The target was holo-[acyl-carrier-protein] synthase from unclassified Elusimicrobiota, possibly a single domain of it.

Target sequence: MKGIGIDIVEVARIERLARGRRFLEKIFTDDEIRYCGSKKNSAQHYAVRFAAKEAVWKALSSRSPRLAHRDIGVRNSRDGSPRVYIKNRLAAGVLISLTHTKEYAAAFCVAKR

Starting minibinder: SSDLEVVISFGGRGYKVIPLDIDDEGFSEEELRELLEKIKKAIREFAKLPDMDEEDVDKILKALEKVFEELMS

A model of the two together, with the target as the first chain:
């Protein structure tokens, strides 16, 4: 069985939301906040991760309806490809592709299993 | 079989659900390619609302194609 989730988000929308500490702490882990907040393009880094969390959440919602956004992470493997982690465990069989433009971030998630 | 959906959102501007007709055998490669084209069409339609330039649309569609290539490999 398979699930597919897709999210395309405006970077400017995430920039406005990310000014609120409660939004950041509800959606992102402390490590993600530290990493994204250290970047000059912080809003873009947040937006990509927000889109990724949304896409994964949508792809898994029929199977894991109580998954929180902060439970979902994306980390690059050694070859640079993004990999999905759920509660810090590699989610084998969950594929993801990420991209951004100046104005948008996009994530595409396919749950194979 | 269970009812699965492709759920697409485009910020606060659009939301679309594409129902999946999945049997016990899953999707054939042809069915995946047809699904990919339906998703591309939806993304292009959403991109018209903010009048997104074609270069950005193409970049977004290439990322979509990449995940489907991995799925089919």
């Amino acid at each position: 069985m398979k699930g597919i989730g897709i999210d395309i988000v405006e970077v400017a929308r995430i920039e406005r939301l990310a000014r609120g500490r409660r939004f950041l702490e509800k959606i992102f882990t402390d490590d993600e906040i530290r990493y994204c907040g250290s970047k000059k393009n912080s809003a873009q880094h947040y937006a990509v991760r927000f889109a990724a969390k949304e896409a994964v959440w949508k792809a898994l919602s029929s199977r894991s309806p109580r998954l929180a956004h902060r439970d979902i992470g994306v980390r690059n493997s050694r070859d640079g490809s993004p990999r999905v982690y759920i509660k810090n465990r590699l989610a084998a069989g969950v594929l993801i592709s990420l991209t951004h433009t100046k104005e948008y971030a996009a994530a595409f998630c396919v749950a194979k299993r | 079989s269970s009812d699965l959906e492709v759920v697409i959102s485009f910020g606060g501007r659009g939301y679309k659900v594409i129902p999946l007709d999945i049997d016990d055998e899953g999707f054939s490669e042809e069915e995946l390619r047809e699904l990919l084209e339906k998703i591309k069409k939806a993304i292009r339609e959403f991109a018209k609302l903010p009048d997104m330039d074609e270069e950005d649309v193409d970049k977004i569609l290439k990322a979509l194609e990449k995940v489907f290539e991995e799925l089919m490999s």

All structures and outcomes here were computed, and none was measured by experiment.

The first candidate carried M52I, in a binder loop where methionine rested against target Y104. Predicted binding weakened sharply. No reliable pose emerged, so the new contacts were unknown; a branched side chain may have suited this spot less well than flexible methionine.

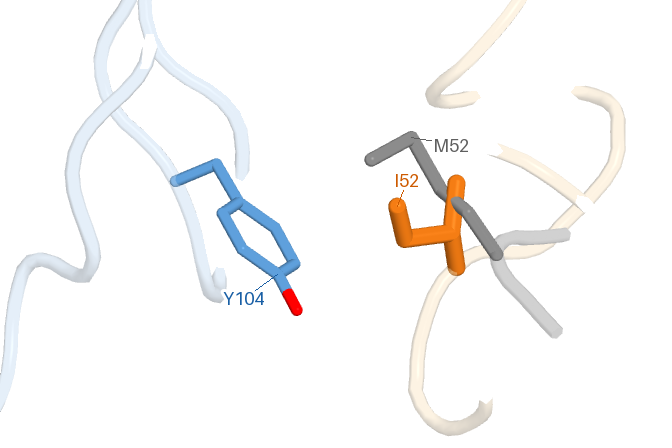
M52I beside target Y104, with the old side chain in gray, the new one in orange and target residues in blue. Dashes in these pictures mark polar contacts in a single prediction; the text follows the consensus of the predictions, so the two can differ.

The next candidate combined R13E, L64V and L71A. Binder R13 had formed a salt bridge with target E10, while in the second helix L64 touched target F108 and L71 touched V110 and K112. The predicted verdict was impairment. V64 still reached F108, but A71 kept only V110 and the salt bridge vanished. Placing an acid near E10 and shrinking hydrophobic side chains could both have contributed.

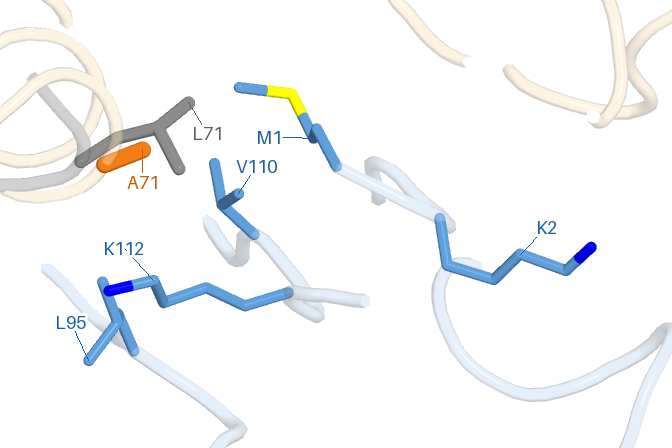
L71A with target M1, K2, L95, V110 and K112.

V7I altered the binder's first strand, where valine made backbone hydrogen bonds to target I4 and I6 and lay against K58. Modelled binding improved, and this candidate became the parent, the design on which further substitutions were made. Isoleucine kept the same partners, so the contacts did not explain the gain. Its extra carbon may have covered the hydrocarbon part of K58 better.

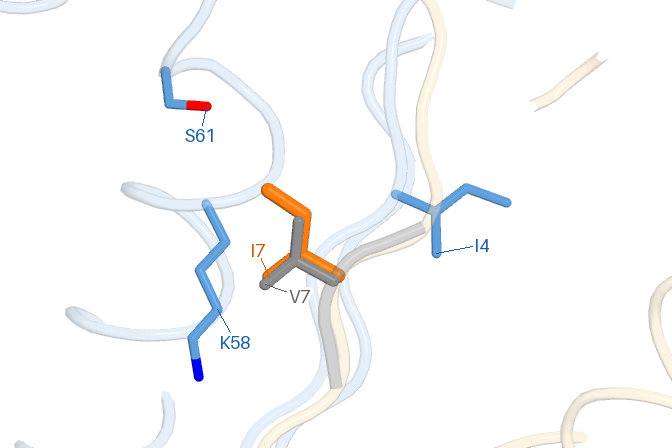
V7I with target I4, K58 and S61.

F27V, I39A and L71V came together. Loop residue F27 had contacted target M1, I39 in the first helix had contacted I6, and L71 had met V110 and K112. Expected binding fell steeply, with no trustworthy pose. Each substitution removed hydrophobic bulk, which may have loosened the interface or the binder's own core.

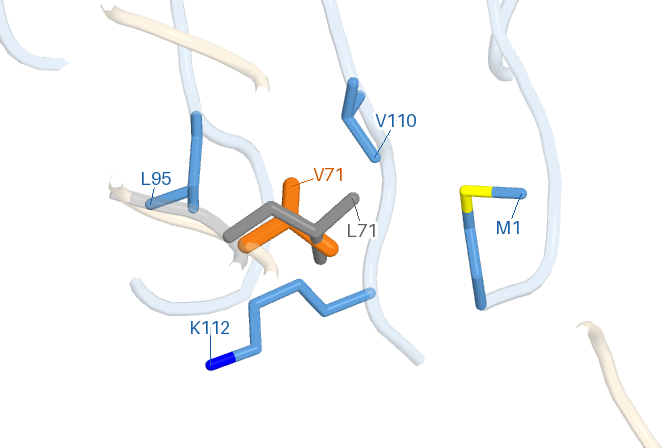
L71V with target M1, L95, V110 and K112.

Another candidate introduced E5L, I8S and L64M. On the first strand, E5 had grazed target G3 and I4, and I8 had leaned on target I6; L64 had met F108. The prediction favored the parent. L5 now lay along target I4, G5 and I6, S8 hydrogen-bonded to D7 and K58, and M64 retained F108. However, binder I7 lost its backbone bond to target I4, suggesting that the strand had slipped out of its former alignment.

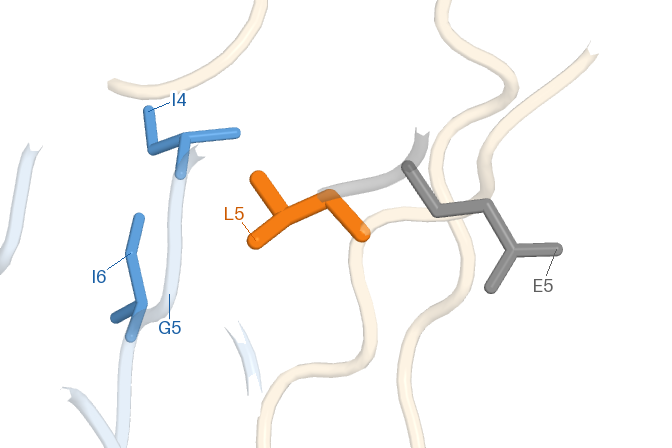
E5L with target I4, G5 and I6, the old binder overlaid on the new pose.

E5K and F27M changed the strand residue that skimmed target G3 and I4 and the loop residue that touched M1. Predicted binding strengthened greatly, and both were carried forward. K5 made a backbone hydrogen bond with target I4 and M27 stayed against M1, although binder S9 lost its bond to target D7. Longer strand pairing was a plausible reason, but any lysine effect on that backbone bond was indirect, and neither substitution was tested alone.

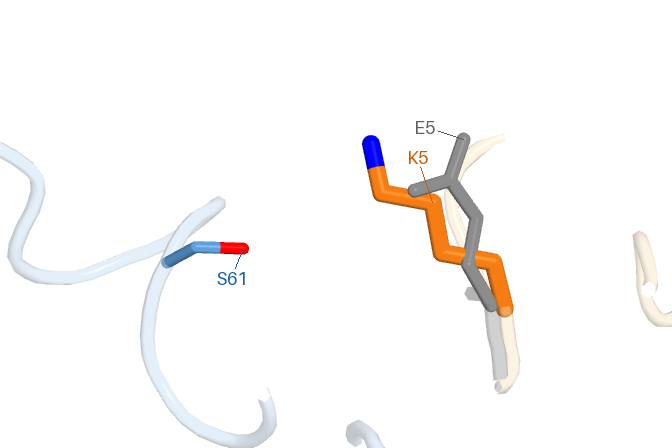
E5K with target S61.

L20V, E55K and V57L followed. L20, on the second strand, had only brushed target M1, and the two helix residues had no consistent target contact. The computed verdict was improvement, making this the new parent. None of the new side chains engaged the target steadily. Elsewhere, binder L4 gained target G3, S9 regained D7, and D56 reached Y104, so the benefit may have come from a subtle adjustment of the binder's fold or position.

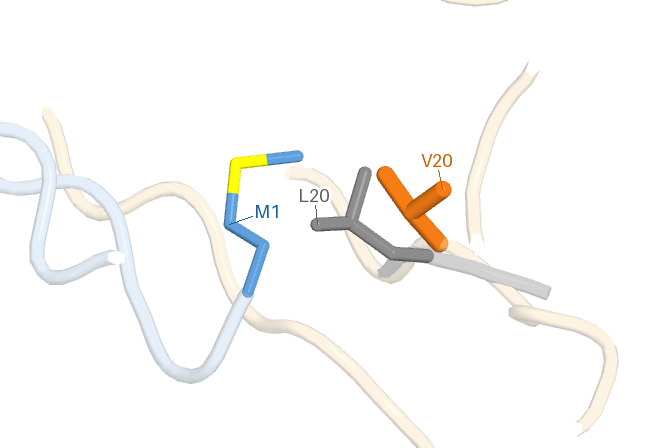
L20V with target M1.

M52F and L71F placed aromatic rings where M52 met target Y104 and where L71, in this parent, met M1, L95, V110 and K112. Modelled binding declined. Both rings kept those partners, but binder K5 lost its backbone bond to target I4, and M27 left M1. The added bulk may have displaced the binder enough to disturb the strand pairing.

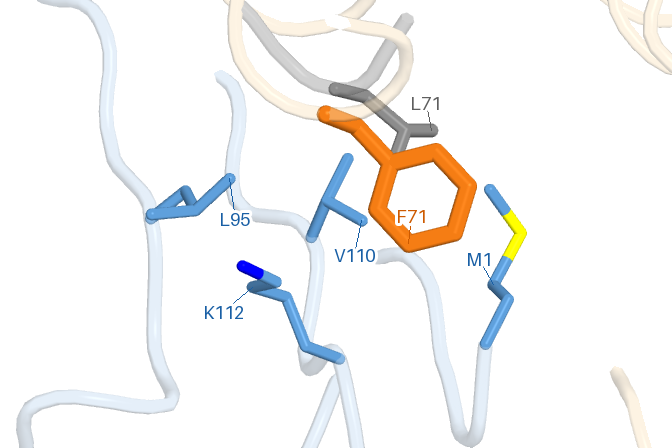
L71F with target M1, L95, V110 and K112.

L4I and I8V both fell on the first strand, where L4 had spanned target M1 through I4 and I8 had touched target I6. Predicted affinity dropped. The new isoleucine reached only M1, while V8 kept its partner; binder I43 also lost target F108. Leucine's shape appeared to fit the start of the target chain better, though the pair could not be separated.

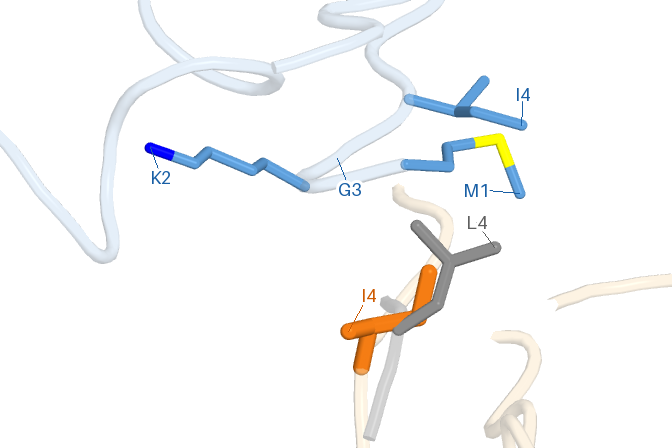
L4I with target M1, K2, G3 and I4.

The next candidate joined P50K, D51G and L71A. Loop residue P50 had rested on target Y104, D51 had no stable partner, and L71 had occupied the patch around V110. The parent held the predicted advantage. K50 only grazed target E10 and Y104, G51 made no steady contact, and A71 retained just V110. Binder F10 lost Y104 and R13 lost its salt bridge, perhaps because a more flexible loop supported that region poorly.

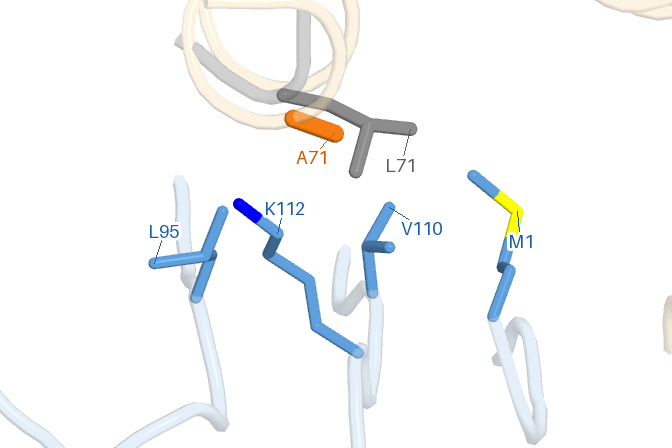
L71A, made alongside P50K and D51G, with target M1, L95, V110 and K112.

M52I was then paired with L71A, replacing the methionine at target Y104 and the leucine at M1, L95, V110 and K112. Expected binding weakened. I52 still touched Y104, but A71 traded its packing for a backbone hydrogen bond to K112, and binder I43 lost target F108. That bond was probably poor compensation for lost hydrophobic contact.

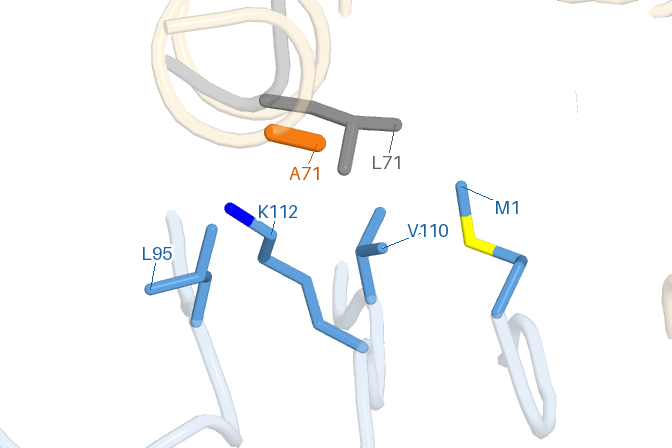
L71A, made alongside M52I, with target M1, L95, V110 and K112.

G14P, F46L and L71A were combined next. Neither G14, on the second strand, nor F46, in the first helix, had touched the target consistently, whereas L71 had covered the V110 patch. The predicted verdict was severe impairment. P14 stayed out of contact, L46 skimmed target I8, and A71 kept only V110. Binder L4 lost target M1 and K2, and K5 lost its backbone bond. Proline lacks a backbone NH and may have distorted the binder's sheet, while the smaller L46 may have weakened its core.

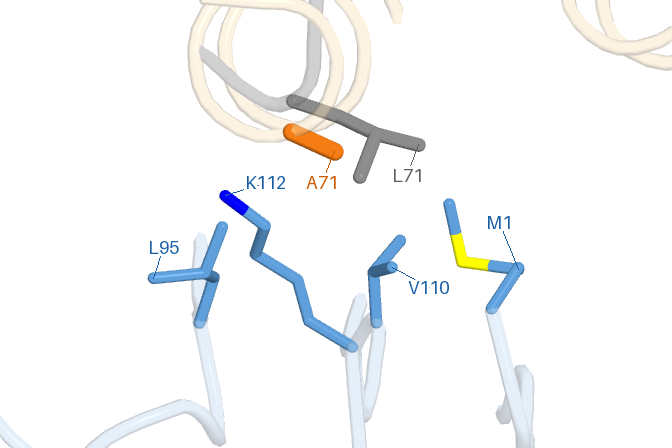
L71A, made alongside G14P and F46L, with target M1, L95, V110 and K112.

M52I was also made alone in the current parent, again replacing methionine against target Y104. Modelled binding worsened. Isoleucine kept that contact, but binder R13 exchanged its salt bridge with E10 for a hydrogen bond to Y104, D56 lost Y104, and I43 lost F108. Hydrophobicity alone therefore seemed insufficient here; methionine's unbranched shape may have let its neighbors settle more favorably.

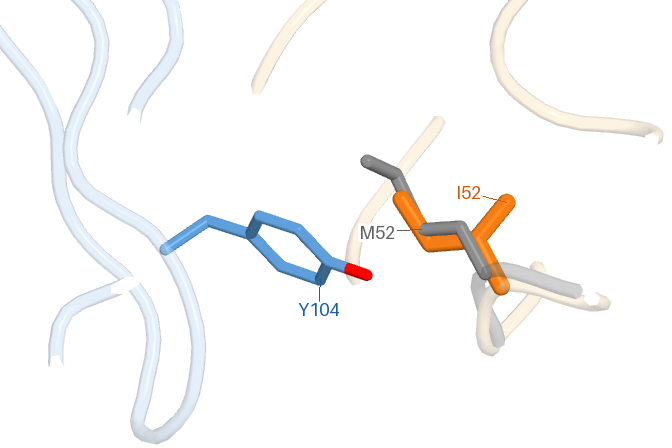
M52I with target Y104.

D51G, M52I and L71A altered a loop residue with no steady partner, the methionine at target Y104 and the leucine on the V110 patch. Computed binding was lowered. G51 remained out of contact, I52 kept Y104, and A71 only brushed the leucine's former partners. Any freedom that glycine gave the loop apparently did not offset the other substitutions.

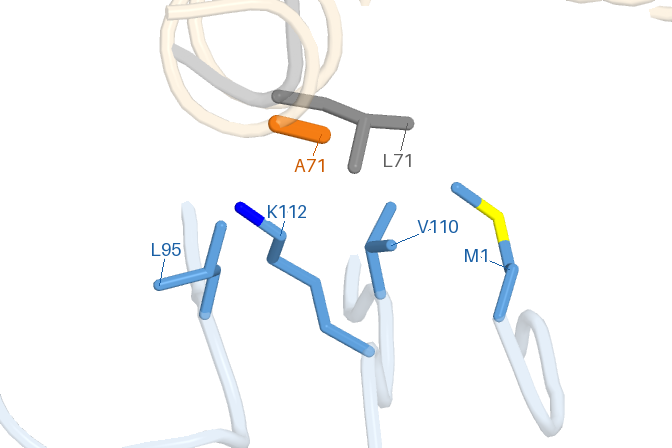
L71A, made alongside D51G and M52I, with target M1, L95, V110 and K112.

E25S changed a binder loop residue that had no lasting target contact. The prediction was about a tie, and the parent was retained. Serine made no steady contact either, suggesting that this charge mattered little to the interface.

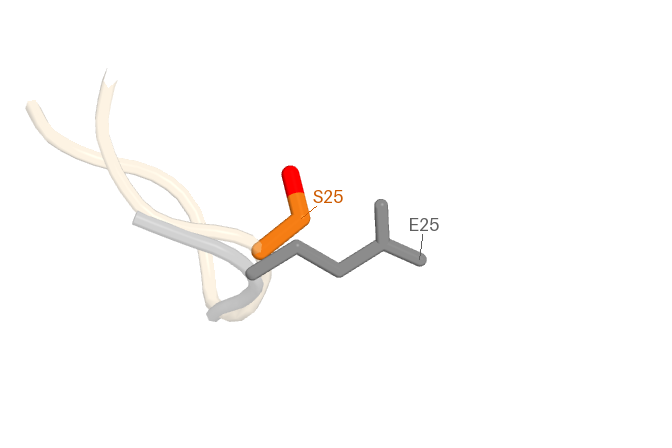
E25S, with no target residue near enough to be drawn.

V6I and I7R changed adjacent strand residues. V6 had touched target I4, while I7 had paired with the backbone of target I4 and I6 and lain against K58. Predicted binding weakened. Both positions kept their contacts, and R7 added a hydrogen bond to target S61, but binder K5 lost its backbone bond. Positive charge beside K58, or crowding at position 6, may have outweighed the addition.

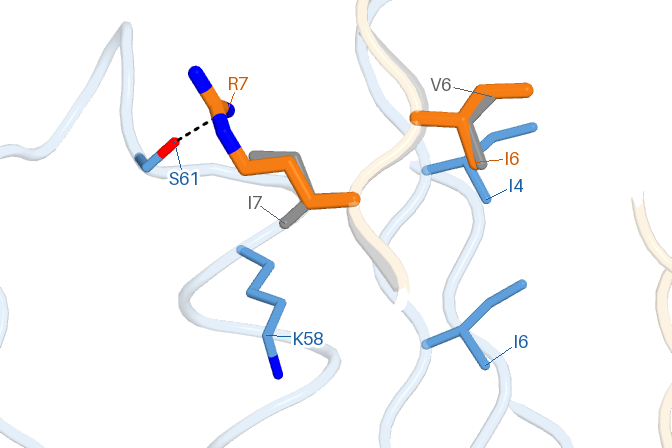
V6I and I7R with target I4, I6, K58 and S61.

The best design overall carried V7I, E5K, F27M, L20V, E55K and V57L. It was predicted to bind far better than the starting minibinder, with a confidently modelled interface.

Final sequence: SSDLKVIISFGGRGYKVIPVDIDDEGMSEEELRELLEKIKKAIREFAKLPDMDEKDLDKILKALEKVFEELMS

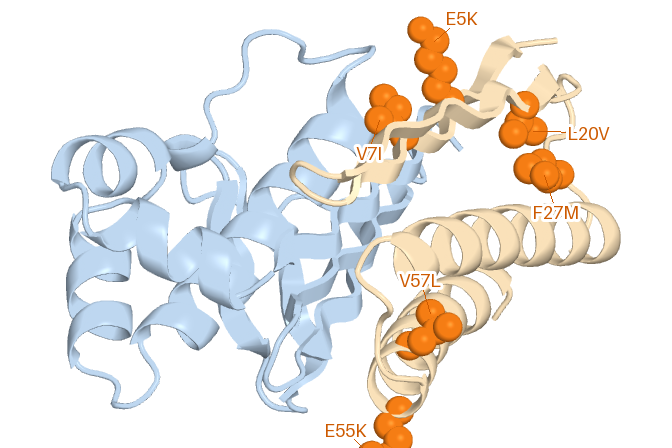
The final complex, with the target in pale blue, the binder in pale orange and side chains differing from the start as orange spheres.

The predictions favored a binder strand paired along target I4, I6 and I8 through the backbone of binder K5, I7, S9 and G11. Its preferred side chains included leucine at 4 against the start of the target chain, isoleucine at 7 beside K58, and a small polar serine at 9 bonding to D7 and K58. Binder R13 supplied a positive partner for target E10, and M27 covered M1.

The rest of the favored interface was largely hydrophobic. Binder I39 and I43 covered target I6, I8 and F108, while I60, A63, L64 and V67 lined the sheet around F108. Binder F10, P50 and M52 surrounded target Y104, with methionine preferred over isoleucine at 52. Every candidate that replaced L71 on the V110 patch had weaker predicted binding, though always alongside other substitutions. With the same caution about combined changes, the predictions argued against shrinking interface hydrophobes, adding aromatic bulk at 52 and 71, putting an acid at 13 or proline at 14, and gaining a new contact at the cost of strand pairing.